# Mutating an antibody against a Paenibacillus ABM domain-containing protein

The starting design is an antibody Fv set against the helices and loops of an ABM domain-containing protein from Paenibacillus. All structures and binding outcomes here are computed, not measured.

Target: MYICFVEYKIEDRYLNAYRDFMKEAKGQYSNMNIYEGTDQHGLFVELWQSESGEGAQQIKEERCSEHSSFAAVGEWISGGASKLHAWVFKPF

Starting design: VH: EVQLVESGGGLVQPGGSLRLSCAASGFTVSLKAIHWVRQAPGKGLEWVGALQVGGKTYYNSNLKSRFTISRDTSKNTVYLQMNSLRAEDTAVYYCARQDEKSLLSPLAYWGQGTLVTVSS VL: DIQMTQSPSSLSASVGDRVTITCRASESVKYWLSWYQQKPGKAPKLLIYNAKNLVSGVPSRFSGSGSGTDFTLTISSLQPEDFATYYCKQDDSRTNTFGQGTKVEIK

Modelled complex:
Amino acid sequence: MYICFVEYKIEDRYLNAYRDFMKEAKGQYSNMNIYEGTDQHGLFVELWQSESGEGAQQIKEERCSEHSSFAAVGEWISGGASKLHAWVFKPF
Amino acid sequence: EVQLVESGGGLVQPGGSLRLSCAASGFTVSLKAIHWVRQAPGKGLEWVGALQVGGKTYYNSNLKSRFTISRDTSKNTVYLQMNSLRAEDTAVYYCARQDEKSLLSPLAYWGQGTLVTVSS
Amino acid sequence: DIQMTQSPSSLSASVGDRVTITCRASESVKYWLSWYQQKPGKAPKLLIYNAKNLVSGVPSRFSGSGSGTDFTLTISSLQPEDFATYYCKQDDSRTNTFGQGTKVEIK
Repeated sequence: MYICFVEYKIEDRYLNAYRDFMKEAKGQYSNMNIYEGTDQHGLFVELWQSESGEGAQQIKEERCSEHSSFAAVGEWISGGASKLHAWVFKPF
Repeated sequence: EVQLVESGGGLVQPGGSLRLSCAASGFTVSLKAIHWVRQAPGKGLEWVGALQVGGKTYYNSNLKSRFTISRDTSKNTVYLQMNSLRAEDTAVYYCARQDEKSLLSPLAYWGQGTLVTVSS
Repeated sequence: DIQMTQSPSSLSASVGDRVTITCRASESVKYWLSWYQQKPGKAPKLLIYNAKNLVSGVPSRFSGSGSGTDFTLTISSLQPEDFATYYCKQDDSRTNTFGQGTKVEIK
């Protein structure tokens, strides 16, 4: 399994909106899980799974695009949408 | 079982207004982009606009400010408000939702459409 | 708005023929293009997304190709149920644009 790893920090004032949005969204995307940081307040990680490296790169391109249905999350990110970071990882 | 049901179509005079409804079931309307697409009799599909996740709206530049898309999340419903209607707005109006397999907007789920007729 | 131009506007073909429909974007849309089939009196049906990914349940005689500005839908062996109008759409999450459509008529 390849992974597309996405991380960002959410501003405190938007945390409730973010949690409500992602609670519903994680139920609709079976290949994505969301984790909240325990060491850093407001830090979140999305882990997207794909069977191929090409699929994981497509997820990264789509997720990071202003054309994405998830682009609204960028409005809630501390420091702005440019502080969203994403990487693809291969199986070890 | 995603379903979309349009309603509110009918006969309206030029210059009039009409609000269409798209009632959604099987998903929460605020989590997916909902699009309006129209088709004049005998003509092709024309994208009208979309209400994107997060609440931003986008419109076909040719329809300008006459049309407004909104939602009522408590009713799980999206609306198309059409003002200053013209004969050229006569069409079947569809609402549609994007596919789960993409983060972009391929439209996998469509309603049956509702007919709007603008005539004297 | 991105312009999407389909060719041809209509065509006639026999059962078993290979049919090719093209779609050109006025600027690059990468691979973010979808294809739809519409039969008279019905809502459109999504066939292909991301230029080449076939939707589950769509017959394998349908295929898509292309990237950037030039895209192709191919029906490898036309069947009677393929009589329909076909549309491409660029799948930008902010704005979308359909091609004008290609009507496929069976001789």

HC and LC mark the binder's heavy and light chains; residues without either label are the target's. Numbering is sequential along each chain.

HC Leu103, in CDR-H3, nestles among target Tyr29, Trp48, Glu62, Arg63 and Phe70. CDR-H1 meets Glu24 and Gln28, while the light chain reaches from Gln58 to His67. Each design is built on the best so far, the incumbent, and compared with it.

## HC L103P/S105G

Problem. HC Leu103 also hydrogen-bonds through its backbone to Glu62 and Ser69; HC Ser105 has no stable contact. Should we expect L103P/S105G to improve binding?

Solution. No, expect a steep decline. The binder cannot be placed reliably. Proline may cost both hydrophobic contact and a backbone donor, while glycine may loosen the loop.

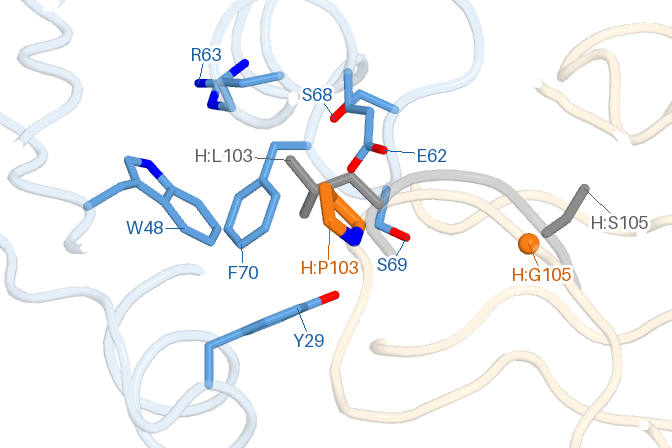
HC L103P/S105G (old side chains gray, new orange) with target residues in blue, including Tyr29, Trp48 and Phe70. Here and below, any dashes link polar atoms that lie close in one sampled model; the text counts only contacts that most of the models share.

## HC K56P and LC D92E

Problem. HC Lys56 (CDR-H2) grazes Glu75, and LC Asp92 (CDR-L3) hydrogen-bonds to His67. Is K56P/D92E an upgrade?

Solution. No, it is a predicted downgrade, with an uncertain pose. Proline may distort its loop, or the longer glutamate may misplace its carboxylate.

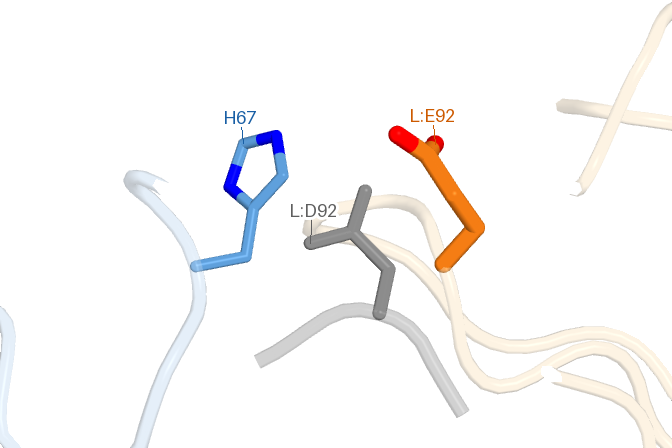
LC D92E beside target His67.

## HC G54V and LC N50D

Problem. HC Gly54 (CDR-H2) has no regular partner, while LC Asn50 (CDR-L2) hydrogen-bonds to Glu62. Is G54V/N50D likely to hurt the interaction?

Solution. Yes, it is predicted to hurt, and no dependable pose emerges. Aspartate plausibly repels Glu62, though valine could also strain its loop.

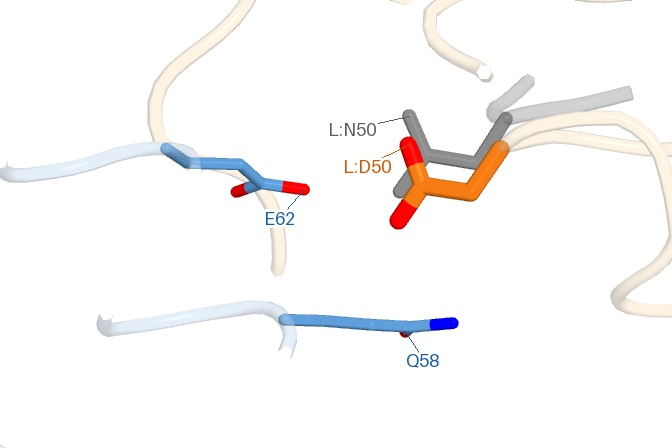
LC N50D near target Gln58 and Glu62.

## HC T28S/L31F

Problem. In CDR-H1, HC Thr28 makes no lasting contact and HC Leu31 rests against Glu24. Would T28S/L31F improve the binder?

Solution. No, expect no meaningful change. HC Phe31 touches Glu24 and adds Gly27, while HC Ser28 stays free. This patch seems to tolerate a ring without rewarding it.

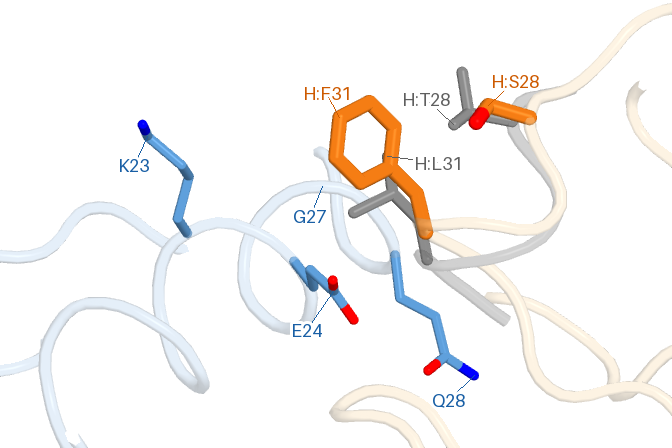
HC T28S/L31F near target Glu24 and Gly27, with the old binder overlaid on the new pose.

## LC D92Y

Problem. LC Asp92 lies against His67 and hydrogen-bonds to it. Is D92Y an upgrade over the incumbent?

Solution. No, a downgrade is predicted, and the placement becomes unreliable. The starting pose may depend on aspartate's hydrogen bond or lack room for a ring.

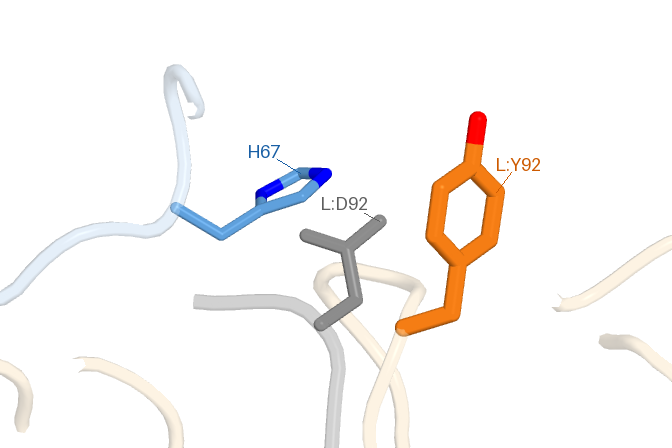
LC D92Y beside target His67.

## HC Q98H and LC Y31N

Problem. HC Gln98 (CDR-H3) brushes Tyr29; LC Tyr31 (CDR-L1) contacts Gln58 and hydrogen-bonds to Glu61. Is Q98H/Y31N likely to hurt?

Solution. No, predicted binding stays about the same. LC Asn31 hydrogen-bonds to Gln58, HC His98 skims Gln28 and Tyr29, and HC Leu104 gains Ser68. These contacts may offset losing Glu61.

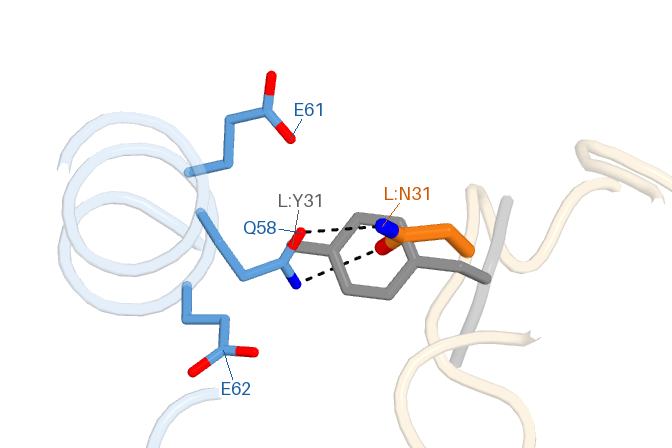
LC Y31N with target Gln58, Glu61 and Glu62.

## HC Q52R

Problem. HC Gln52 (CDR-H2) only just reaches Ser69. If we introduce Q52R, should we expect improvement?

Solution. No, expect a decline. Arginine's length and charge may fit poorly here, but there is no trustworthy pose to check.

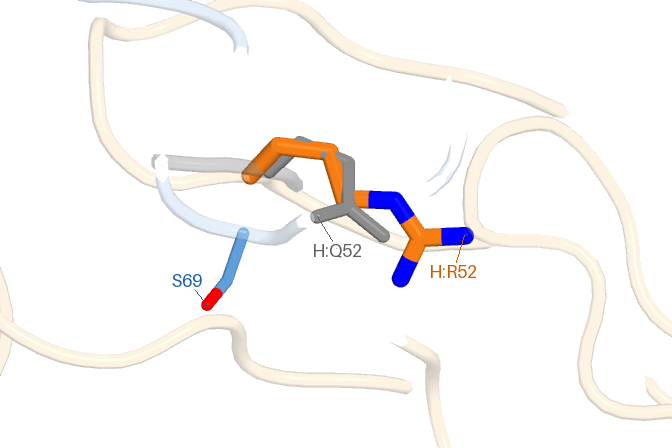
HC Q52R near target Ser69, with the variant overlaid on the earlier pose.

## HC L103N

Problem. HC Leu103 sits against aromatic Tyr29, Trp48 and Phe70. Is the similarly sized but polar L103N an upgrade?

Solution. No, it is a large predicted downgrade, without a settled pose. This lone mutation suggests that the site needs hydrophobic character as well as size.

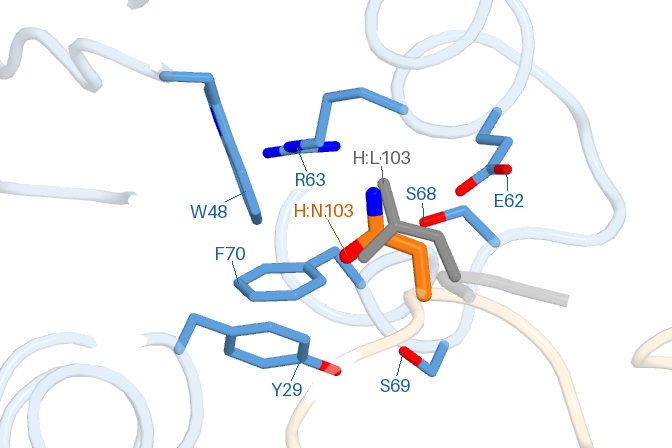
HC L103N among target Tyr29, Trp48 and Phe70.

## HC A33I/E100D

Problem. The start is still the incumbent. HC Ala33 (CDR-H1) has no stable contact, and HC Glu100 (CDR-H3) grazes Gln28 and Tyr29. Is A33I/E100D likely to hurt?

Solution. No, it is predicted to help greatly, and becomes the incumbent. The pose shifts: HC Ile33 meets Ser68 and Ser69, and HC Asp100 bonds through its backbone to Gln28. HC Lys32 gains a salt bridge with Glu24 and HC Val53 reaches Ala72, though LC Trp32 leaves His67. Isoleucine may fill a gap, but neither mutation can be credited alone.

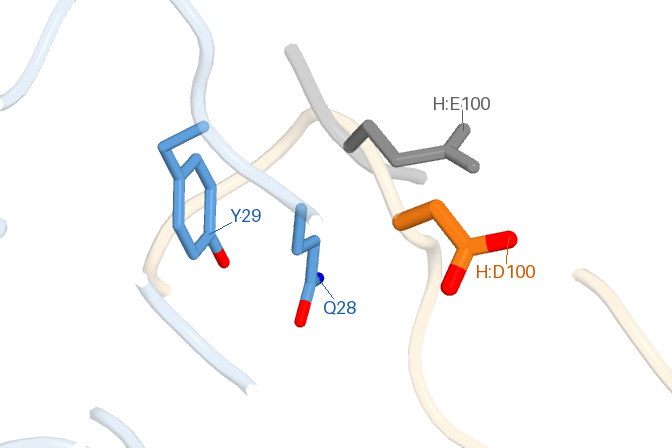
HC E100D beside target Gln28 and Tyr29.

## HC K32L and LC Y31A

Problem. HC Lys32 (CDR-H1) pairs with Glu24 and hydrogen-bonds to Gln28; LC Tyr31 now touches and hydrogen-bonds to Gln58 and Glu62. Should K32L/Y31A improve binding?

Solution. No, expect a sharp decline. HC Leu32 merely rests on Gln28, LC Ala31 disengages, and CDR-H3 loses backbone bonds to Gln28 and Tyr29. Stripping contacts from both chains at once is the likely cost.

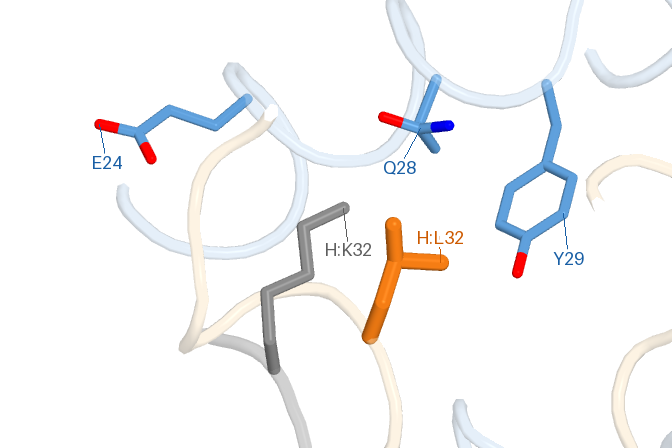
HC K32L with target Glu24, Gln28 and Tyr29.

## HC D99Y

Problem. HC Asp99 (CDR-H3) has only glancing contact with Gln28. Is D99Y an upgrade?

Solution. Yes, it is a predicted upgrade and is carried forward. HC Tyr99 itself has no steady partner, yet HC Thr28 gains a backbone bond to Gln28 and HC Leu31 settles against Ala25 and Gln28. HC Lys32 loses its salt bridge and its Gln28 bond. The benefit is probably indirect, through repositioning CDR-H1.

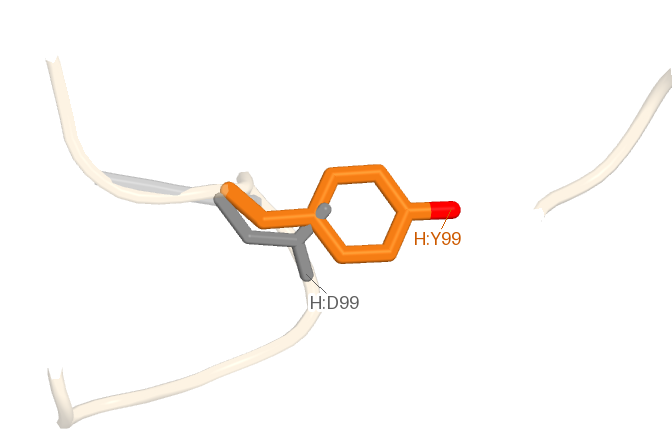
HC D99Y, with the old binder overlaid on the new pose and no target residue near enough to draw.

## LC D92Y/R94M

Problem. In CDR-L3, LC Asp92 now bonds to His67 through its backbone, and LC Arg94 leans on the same histidine. Is D92Y/R94M likely to hurt?

Solution. No, it is expected to help, and both mutations join the incumbent. LC Met94 keeps the His67 contact, LC Tyr92 only brushes it, and LC Trp32 gains a hydrogen bond to Glu62. Since D92Y alone hurts the starting design, either methionine supplies the gain or the altered pose accommodates tyrosine.

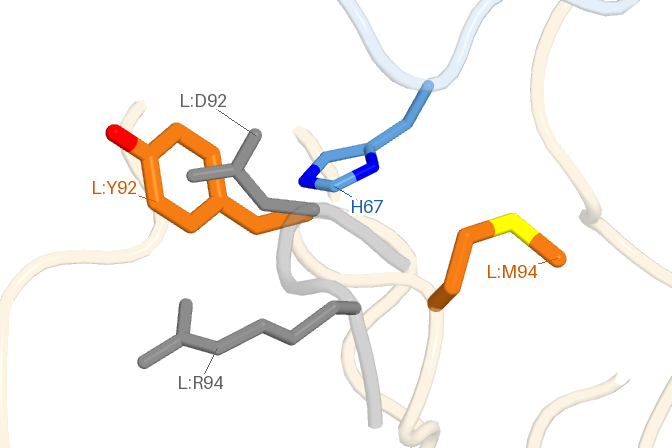
LC D92Y/R94M around target His67.

## HC L104H

Problem. HC Leu104 (CDR-H3) lies against Glu62 and His67. Should we expect L104H to improve the binder?

Solution. No, expect a large decline. HC His104 hydrogen-bonds to Glu62 but leaves His67. LC Trp32 loses its Glu62 bond, and HC Gln98 its Ser69 bond. Histidine may compete for Glu62 while filling the space less well than leucine.

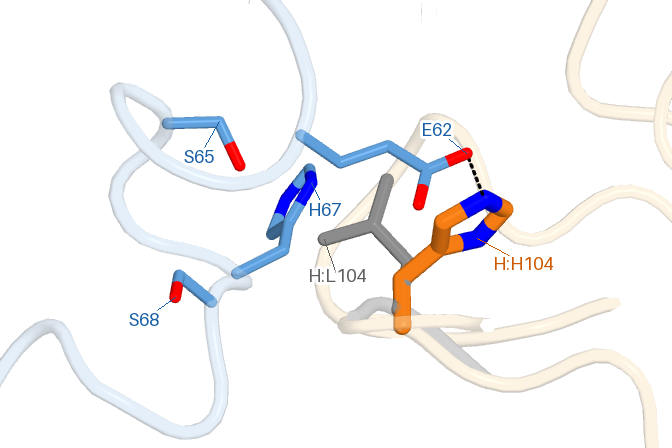
HC L104H with target Glu62, Ser65, His67 and Ser68.

## LC Y31F/Y92F

Problem. LC Tyr31 contacts Gln58 and hydrogen-bonds to Glu61, while LC Tyr92 skims His67. Is Y31F/Y92F, which removes both hydroxyls, an upgrade?

Solution. No, it is a severe predicted downgrade. LC Phe31 keeps Gln58 but loses Glu61; LC Phe92 still skims His67. A missing hydrogen bond at LC 31 is the likelier cause, since the tolerated asparagine also makes one, but neither mutation is isolated.

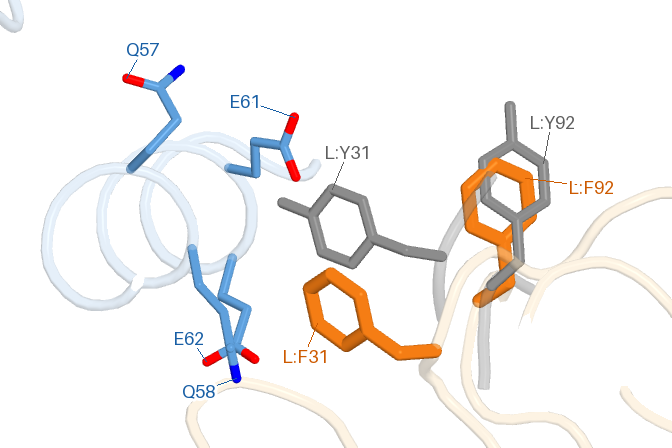
LC Y31F/Y92F with target Gln57, Gln58, Glu61 and Glu62.

## HC V53I and LC M94R

Problem. HC Val53 (CDR-H2) touches Phe21 and Ser69, and LC Met94 touches His67. Is V53I/M94R likely to hurt?

Solution. Yes, predicted binding suffers badly. Both positions keep their partners, and LC Arg94 adds a backbone bond to His67, but CDR-H1 loses hydrogen bonds to Gln28 and Tyr29. The local contacts do not explain the drop; either larger side chain might displace that loop indirectly.

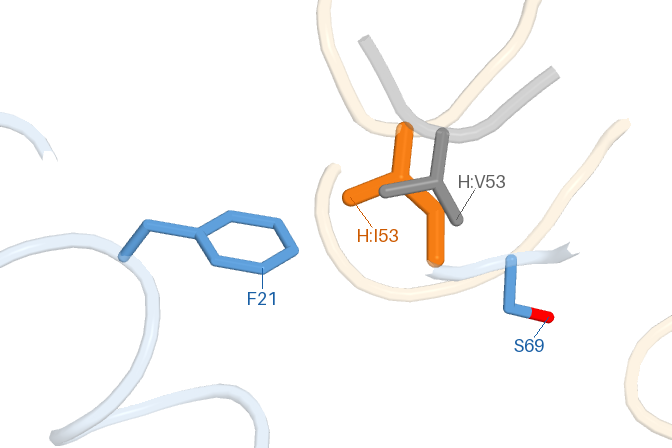
HC V53I beside target Phe21 and Ser69.

## HC S102K/L103N

Problem. In CDR-H3, HC Ser102 grazes Glu62 and HC Leu103 occupies the aromatic site. Would S102K/L103N improve binding?

Solution. No, expect a steep decline. HC Lys102 forms a salt bridge with Glu62, but HC Asn103 loses Trp48, Arg63 and Phe70 while keeping the Ser69 backbone bond. The charge pair apparently cannot replace leucine's hydrophobic fit.

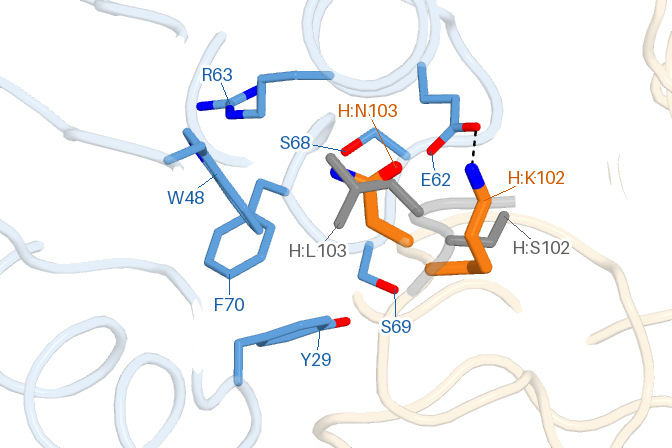
HC S102K/L103N with target Tyr29, Trp48, Glu62 and Phe70.

## HC A33I/D99Y/E100D and LC D92Y/R94M

The best design overall carries these mutations. Its interface is confidently modelled, and its predicted binding is far better than the start's.

Final design: VH: EVQLVESGGGLVQPGGSLRLSCAASGFTVSLKIIHWVRQAPGKGLEWVGALQVGGKTYYNSNLKSRFTISRDTSKNTVYLQMNSLRAEDTAVYYCARQYDKSLLSPLAYWGQGTLVTVSS VL: DIQMTQSPSSLSASVGDRVTITCRASESVKYWLSWYQQKPGKAPKLLIYNAKNLVSGVPSRFSGSGSGTDFTLTISSLQPEDFATYYCKQDYSMTNTFGQGTKVEIK

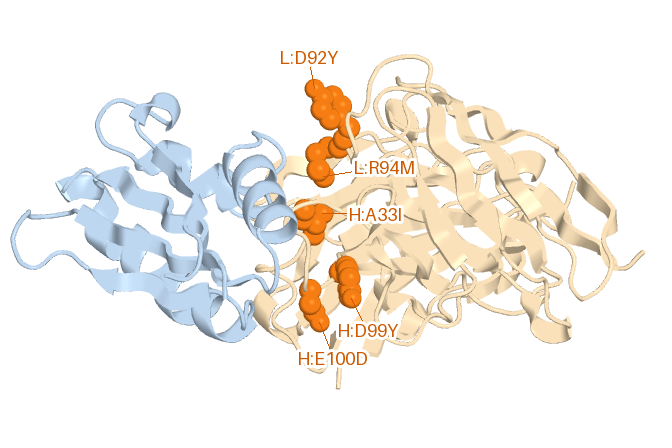
The final complex, with the target pale blue, the binder pale orange and the mutated side chains as orange spheres.

The predictions favor a hydrophobic center: leucine at HC 103 against Tyr29, Trp48 and Phe70, and leucine at HC 104 against Glu62 and His67. Around it they favor CDR-H1 seated on Gln28 and Tyr29, apparently helped by HC Tyr99. Nonpolar contacts from HC Ile33, HC Val53 and LC Met94 also feature, as does HC Asp100, though these are tested only in pairs.

Facing Gln58, Glu61 and Glu62, the predictions favor neutral hydrogen-bond donors such as LC Tyr31 and LC Asn50. They argue against polar replacements for the central leucines and arginine at HC 52, and, less directly, against proline at HC 103 or an acid at LC 50. A new salt bridge or hydrogen bond is not expected to repay lost packing at the center.